# Mutating a minibinder against a RusA family endonuclease

The binder covers a stretch of β-strands and neighbouring loops on the RusA family crossover junction endodeoxyribonuclease of *Helcococcus kunzii*. This surface mixes aromatic and aliphatic side chains with charged and polar groups.

Target: MEDRQKNNIIEFFIPLEDVPTKTAQEQRINCVNNKPIVYKDKELEDIENLFCGHLFSYTPDKPIKGPISLTTKWLFKNNGSHKNGEWKETKPDTTNLIKLFEDCMTKVGFWGDDCQVASNLIQKFWADIPGIYVKIEKL

Starting binder, 87 residues: GELIFDKSEFSEDDLEYLVDFLSKNELSFDFEVNGLNVNTIISADLEKKIINVKYKSKEELSEKELKEFKEKVKKYLFSLAKFLKSN

Here is the predicted structure of the unmutated complex.
């Protein structure tokens, strides 16, 4: 009997009432002894911990090897001024969202290095069900 | 407590996507109903093509509260199906 699931796909949804909008691009840079030092904002660290906490439940038993296709759908709570499923055309930038999220996925053990993500689809919407949809396919 | 959703509540297409997803991916989160926090676990049985909802709250839900809870879960699942079906 053929298996409907090819065992190459990890899919999940993270319900989050308030999907964070702060991104890695908002990191601050300070100088100490005339040398630049990149500081990680406390709020950004809190967001990373939130992501890692949710992601940890979905990590595979072993880090995924080989090339990966990653799809994420970012569902931002609709306050009544938009329709459910409407494309979100305001901040945050998709590239900044995914950079932070991929770093978290690497940290918790989905793969060894995020350079393995060879295909990356990132979508953001206004939605009645706020959260993050994630699909990972081994290529 | 438990609730079941099936083809009487959803189109066949929506149910197919929901059951496929939820049979592999349990969802766990809380709904708020009349000030009560309702811990909710949603899963599915692929063979029976049903969605199972297990719930728990500190106080038993009244008939009115249970109806409201069921409507909230149905609305949530309807929206989830929309996003599962989008590219």
């Amino acid at each position: 009997m053929e298996d409907r699931q090819k065992n190459n796909i990890i899919e999940f949804f993270i319900p989050l009432e308030d999907v964070p909008t702060k991104t890695a691009q908002e990191q601050r840079i300070n100088c100490v002894n005339n040398k630049p030092i990149v500081y990680k904002d406390k709020e950004l660290e809190d967001i990373e911990n939130l992501f890692c906490g949710h992601l940890f439940s979905y990590t595979p038993d072993k880090p995924i090897k080989g090339p990966i296709s990653l799809t994420t759908k970012w569902l931002f709570k609709n306050n009544g001024s938009h329709k459910n499923g409407e494309w979100k055309e305001t901040k945050p930038d998709t590239t900044n969202l995914i950079k932070l999220f991929e770093d978290c996925m690497t940290k918790v053990g989905f793969w060894g290095d995020d350079c393995q993500v060879a295909s990356n689809l990132i979508q953001k919407f206004w939605a009645d069900i706020p959260g993050i949809y994630v699909k990972i396919e081994k290529l | 407590g438990e609730l079941i959703f099936d083809k009487s509540e959803f189109s066949e297409d929506d149910l197919e996507y929901l059951v496929d997803f939820l049979s592999k991916n349990e969802l766990s989160f809380d709904f708020e109903v009349n000030g009560l926090n309702v811990n909710t676990i949603i899963s599915a049985d692929l063979e029976k093509k049903i969605i199972n909802v297990k719930y728990k709250s500190k106080e038993e839900l009244s008939e009115k509260e249970l109806k409201e809870f069921k409507e909230k879960v149905k609305k949530y699942l309807f929206s989830l199906a929309k996003f599962l079906k989008s590219n």

All structures and outcomes here are computed rather than measured. Every mutation is in the binder, and the starting design is the first running best.

## Trial 1: phenylalanine 21 to valine, serine 86 to alanine

Phe21, in the first helix, rests against target Glu11, Phe12 and Phe13. Ser86, in the tail, hydrogen-bonds to target Lys73. Upon mutation, the complex is predicted to form far less readily. No reliable pose emerges, so lost ring packing and hydrogen bonding are only possible causes.

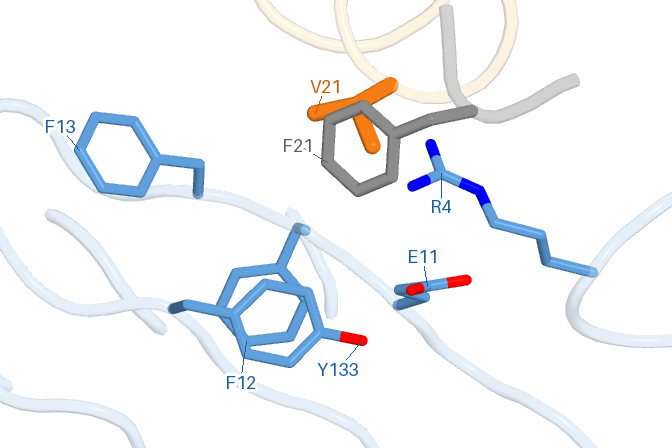
Phenylalanine 21 to valine, with the old side chain gray, the new orange, and target Glu11, Phe12, Phe13 and Tyr133 blue. The close-ups each come from a single predicted structure, whose polar contacts are dashed; a bond that most other predictions lack is treated as absent in the text.

## Trial 2: tyrosine 76 to tryptophan, phenylalanine 83 to leucine

Both second-helix residues touch target Ile129, and Phe83 also meets target Lys73, Leu75, Gly85, Phe125 and Ala127. Against the running best, predicted binding is worse. The pose shifts: Trp76 adds target Phe13, while Leu83 meets target Phe13, Leu75 and Tyr133. The reshaped helix face may seat less well.

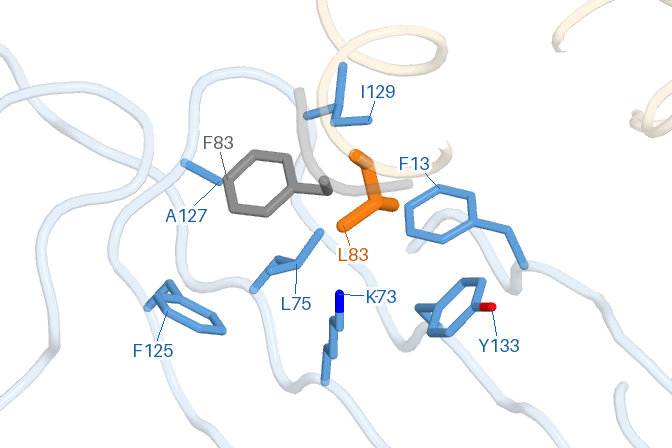
Phenylalanine 83 to leucine, with target Phe13, Leu75, Phe125 and Tyr133.

## Trial 3: aspartate 20 to arginine, lysine 24 to arginine, asparagine 25 to serine

In the first helix, Asp20 has no lasting contact and Lys24 touches target Gln5. Asn25, in the second strand, hydrogen-bonds to the backbone of target Glu11. The combination greatly improves predicted binding and becomes the running best.

Arg24 lies against target Ile9 and forms a salt bridge with target Glu11. Ser25 keeps the backbone bond and adds target Phe12, while Arg20 finds no partner. Arginine's reach and serine's compactness plausibly suit this strand, though their contributions cannot be separated.

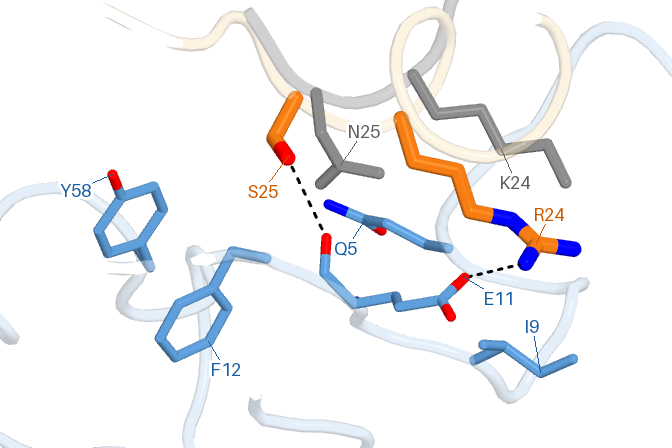
Asparagine 25 to serine and lysine 24 to arginine, with target Gln5, Ile9, Glu11 and Phe12.

## Trial 4: serine 28 to valine, serine 86 to proline

Ser28, in the second strand, grazes target Pro15, and Ser86 hydrogen-bonds to target Lys73. The binder is now predicted to bind more readily, and both mutations are carried forward.

Val28 remains peripheral and Pro86 loses the contact, but binder Ser79 and Asn87 gain hydrogen bonds to target Asn84 and Gln123, respectively. Valine favors strands and proline restricts the backbone, so the pair may steady the bound shape.

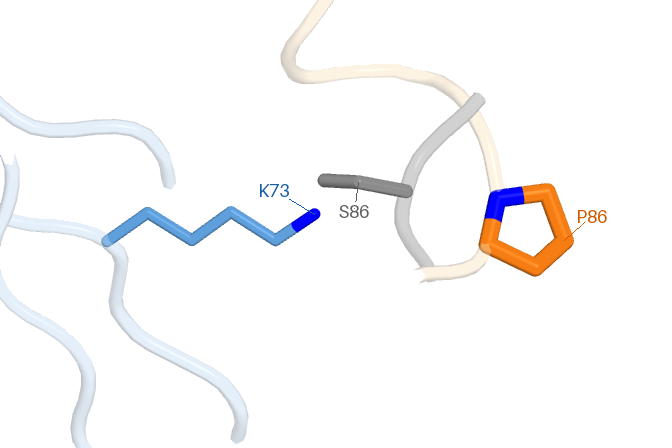
Serine 86 to proline, with target Lys73.

## Trial 5: arginine 24 to lysine, asparagine 39 to phenylalanine, serine 79 to proline

Arg24 engages target Ile9 and Glu11, Ser79 meets target Asn84 and Ile129, and third-strand Asn39 has no lasting contact. After these mutations, the binder is expected to bind far more loosely. Neither Lys24 nor Phe39 holds the target, while Pro79 adds target Asp128. The lost salt bridge or a proline-strained helix could be responsible.

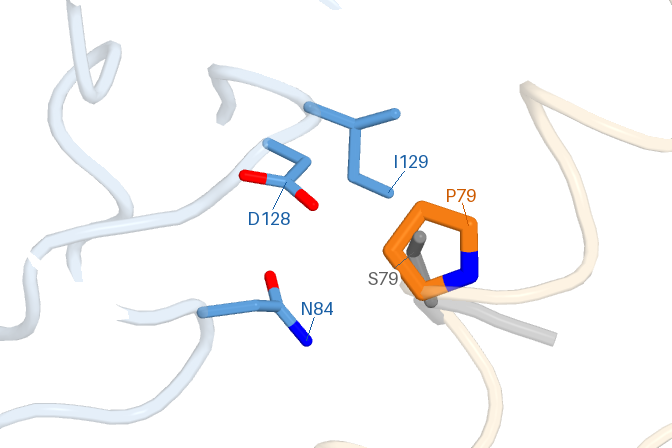
Serine 79 to proline, with target Asn84, Asp128 and Ile129.

## Trial 6: phenylalanine 21 to histidine, serine 25 to valine, phenylalanine 83 to isoleucine

Phe21 and Ser25 meet the target strand around Glu11 and Phe12, while Phe83 covers target Leu75 and Phe125. The modelled complex forms far less readily. Its arrangement is uncertain, but replacing both phenyl rings probably removes important hydrophobic packing.

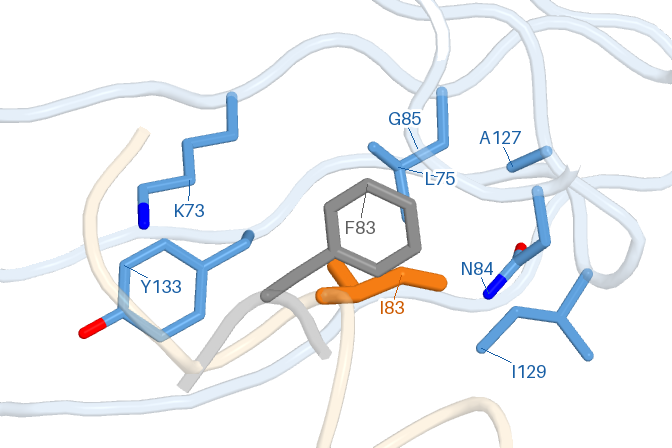
Phenylalanine 83 to isoleucine, overlaid on the earlier pose, with target Lys73, Leu75 and Ala127.

## Trial 7: lysine 82 to arginine, leucine 84 to valine, asparagine 87 to aspartate

These residues near the binder's end contact target Gly85, Tyr133 and Gln123, respectively. Predicted binding roughly equals that of the running best, which is retained. The contacts persist, Arg82 hydrogen-bonds to the backbone of target Gly85, and Asp87 forms a salt bridge with target Lys73. The cost of shedding water may offset these polar gains.

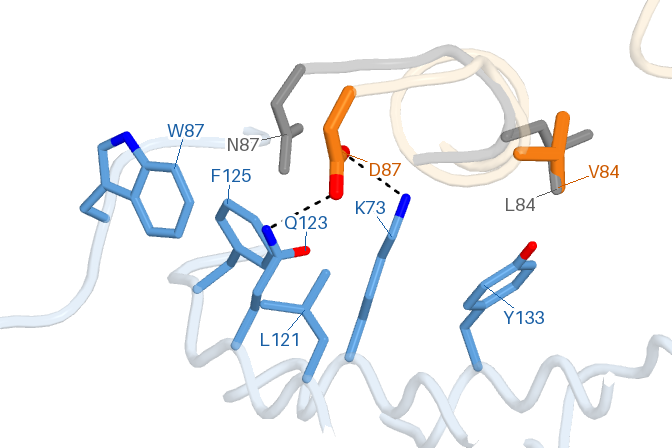
Asparagine 87 to aspartate and leucine 84 to valine, with target Lys73, Gln123 and Tyr133.

## Trial 8: arginine 24 to lysine, threonine 40 to valine, serine 79 to phenylalanine

Arg24 pairs with target Glu11, Ser79 sits by target Asn84 and Ile129, and third-strand Thr40 lacks a regular partner. These mutations severely impair predicted binding. No dependable pose results, though lysine may again lose the salt bridge and phenylalanine may fit poorly against the target's loops.

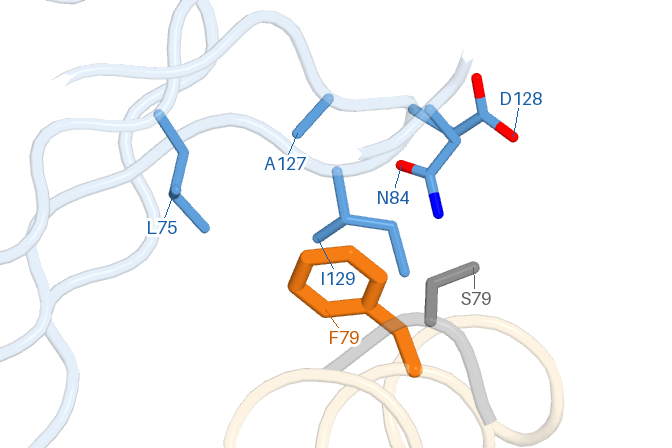
Serine 79 to phenylalanine, with target Asn84, Asp128 and Ile129.

## Trial 9: phenylalanine 21 to leucine, lysine 82 to arginine

Phe21 touches target Glu11, Phe12, Phe13 and Tyr133, and Lys82 touches target Gly85. The binder is now predicted to bind far less readily. Leu21 loses target Phe13 and Tyr133, and hydrogen bonds disappear elsewhere, although binder Arg20 pairs with target Glu11. Arg82 keeps its contact and was tolerated in trial 7, so the missing ring is the likelier cause.

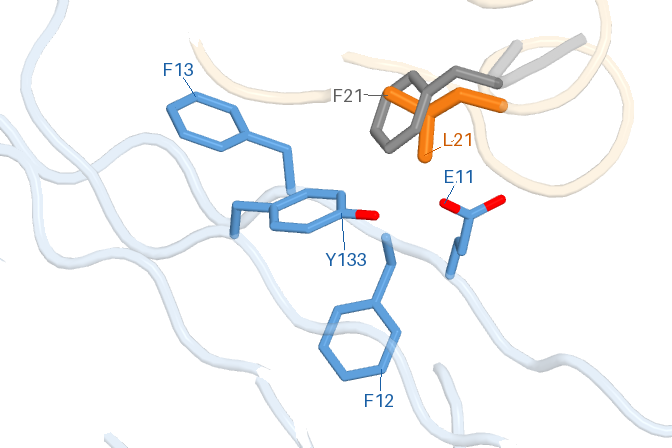
Phenylalanine 21 to leucine, with target Glu11, Phe12, Phe13 and Tyr133.

## Trial 10: serine 79 to asparagine, lysine 82 to arginine, phenylalanine 83 to methionine

All three meet the target loop containing Asn84 and Gly85, and Phe83 also reaches the adjoining strands. After mutation, much looser binding is expected. Met83 keeps most of the ring's partners, but it and Asn79 lose target Asn84, which Arg82 only brushes. A weaker hold on this loop may contribute.

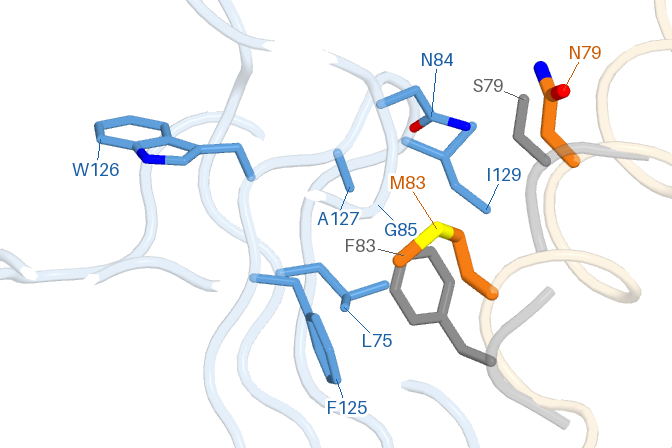
Phenylalanine 83 to methionine and serine 79 to asparagine, with target Leu75, Asn84, Phe125 and Ile129.

## Trial 11: phenylalanine 21 to histidine, glutamate 26 to arginine, lysine 82 to glutamine

Phe21 lies among the target's aromatic residues, second-strand Glu26 skims target Tyr58, and Lys82 touches target Gly85. The complex is predicted to form far less readily. The binder cannot be placed reliably, but polar histidine may be a poor substitute in that aromatic patch.

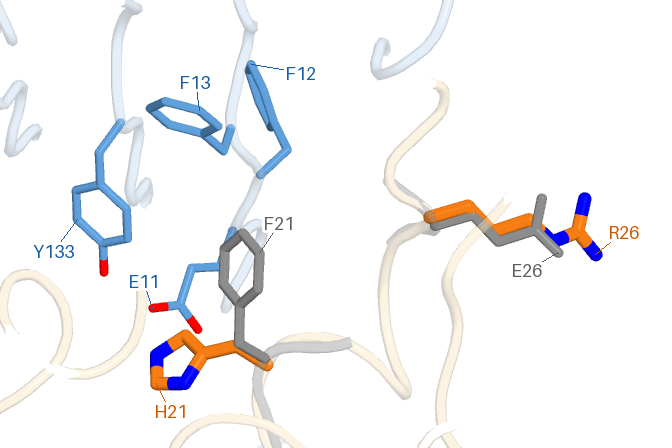
Phenylalanine 21 to histidine and glutamate 26 to arginine, overlaid on the earlier pose, with target Phe12, Phe13 and Tyr133.

## Trial 12: phenylalanine 21 to tyrosine, leucine 46 to aspartate, serine 79 to threonine

Phe21 occupies the aromatic patch, loop residue Leu46 grazes target Lys6, and Ser79 meets target Asn84 and Ile129. Compared with the running best, computed binding is far worse. Asp46 makes no lasting contact and Thr79 keeps its partners. Tyr21 hydrogen-bonds to the backbone of target Phe13 but loses target Tyr133, and binder Ser25 loses its bond to target Glu11. Accommodating the hydroxyl may disturb these neighbours.

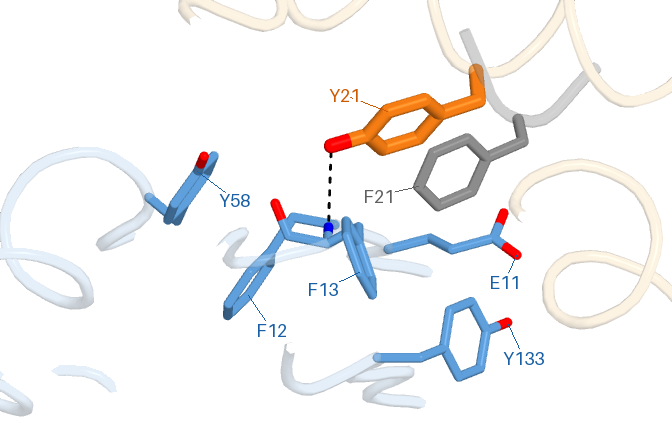
Phenylalanine 21 to tyrosine, with target Glu11, Phe12, Phe13 and Tyr133.

## Trial 13: leucine 27 to valine, leucine 80 to methionine

Second-strand Leu27 touches target Phe13 and Pro15, and second-helix Leu80 touches target Phe13 and Ile129. The pair of mutations impairs predicted binding. Met80 retains its partners while Val27 scarcely reaches its own, suggesting that valine is too short.

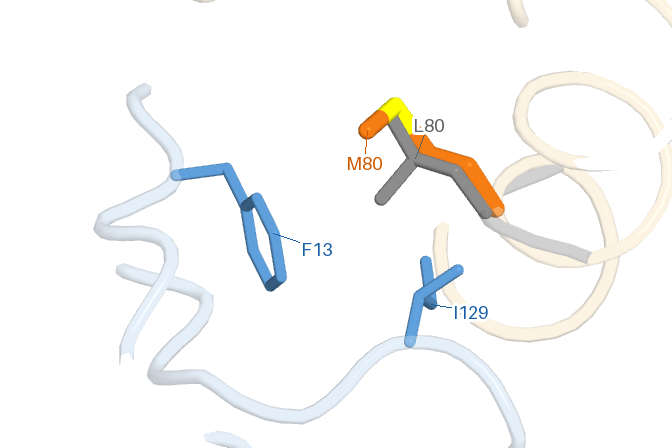
Leucine 80 to methionine, with target Phe13 and Ile129.

## Trial 14: phenylalanine 29 to tyrosine, leucine 46 to glutamine

Second-strand Phe29 rests on target Pro15, and Leu46 brushes target Lys6. The binder is predicted to bind about as before, so neither mutation is kept. Tyr29 preserves the ring contact, and Gln46 gives up a touch that probably matters little.

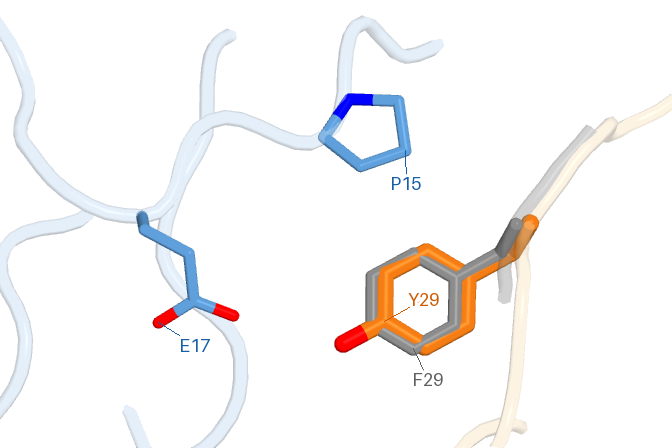
Phenylalanine 29 to tyrosine, with target Pro15 and Glu17.

## Trial 15: leucine 3 to isoleucine, phenylalanine 29 to leucine

First-strand Leu3 has no lasting target contact, while Phe29 covers target Pro15. After mutation, expected affinity is about the same, and the running best stands. Ile3 stays unengaged and Leu29 still meets the proline, which apparently needs no aromatic partner.

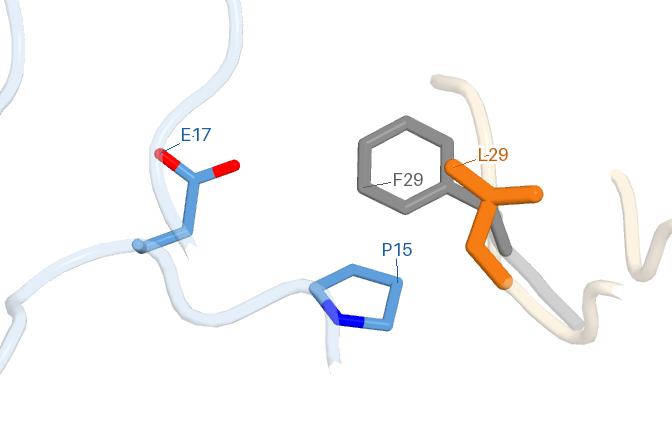
Phenylalanine 29 to leucine, with target Pro15 and Glu17.

## Trial 16: arginine 24 to histidine, leucine 46 to methionine, leucine 80 to alanine

Arg24 engages target Ile9 and Glu11, Leu46 skims target Lys6, and Leu80 spans target Phe13 and Ile129. The modelled complex forms far less readily. No clear pose emerges, but mostly neutral histidine could forfeit the salt bridge, and alanine could leave a gap.

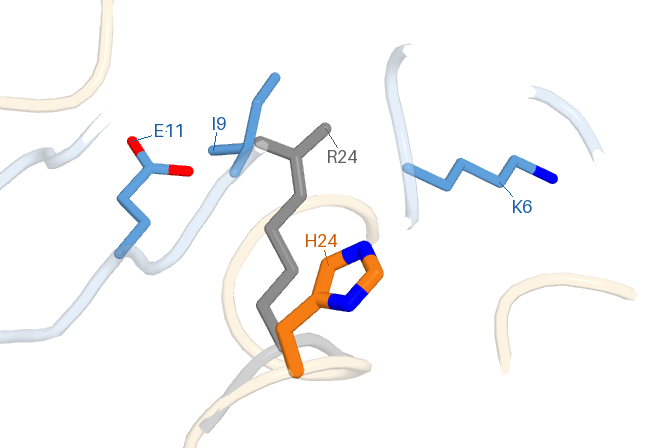
Arginine 24 to histidine, overlaid on the earlier pose, with target Lys6, Ile9 and Glu11.

## Trial 17: valine 28 to tyrosine, phenylalanine 83 to isoleucine

Val28 grazes target Pro15, and Phe83 nestles among target Leu75, Asn84, Gly85, Phe125 and Ala127. Against the running best, predicted binding is far worse. Tyr28 stays peripheral, Ile83 loses target Asn84, and binder Ser79, Lys82 and Asn87 also shed contacts. Despite new hydrogen bonds elsewhere, β-branched isoleucine may seat the helix poorly.

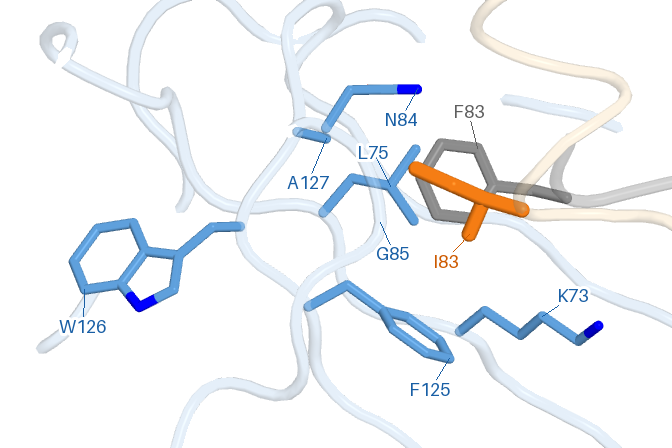
Phenylalanine 83 to isoleucine, with target Leu75, Asn84, Phe125 and Ala127.

## What this target wants from a binder

The overall best comes from trial 4 and is predicted to bind far better than the start. It carries Arg20, Arg24, Ser25, Val28 and Pro86, and its interface is modelled with confidence.

Final binder: GELIFDKSEFSEDDLEYLVRFLSRSELVFDFEVNGLNVNTIISADLEKKIINVKYKSKEELSEKELKEFKEKVKKYLFSLAKFLKPN

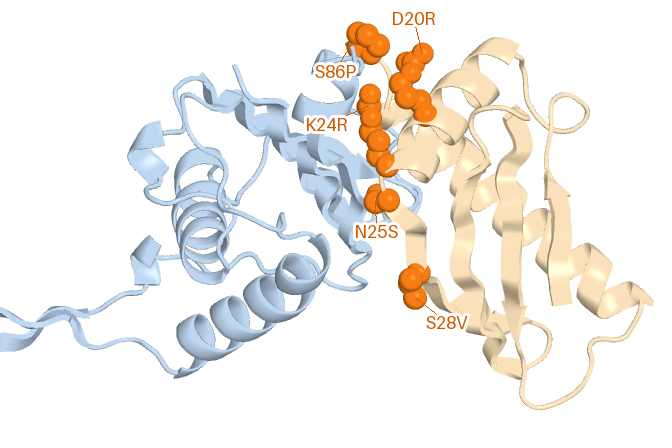
The final complex, with the target pale blue, the binder pale orange, and side chains that differ from the start as orange spheres.

The predictions favor phenylalanine at binder position 21, against target Phe12, Phe13 and Tyr133, and at 83, against target Leu75 and Phe125. They favor leucines at 27 and 80 around target Phe13, arginine at 24 and serine at 25 beside target Glu11, and serine at 79 by the target's loops. Valine at 28 and proline at 86 help as a pair, while position 29 accepts either a ring or leucine.

Because mutations came in groups, these preferences are inferences. The predictions argue against replacing Phe21, Phe83, Arg24 or Ser79, shortening Leu27 or Leu80, or trading close hydrophobic packing for extra polar bonds.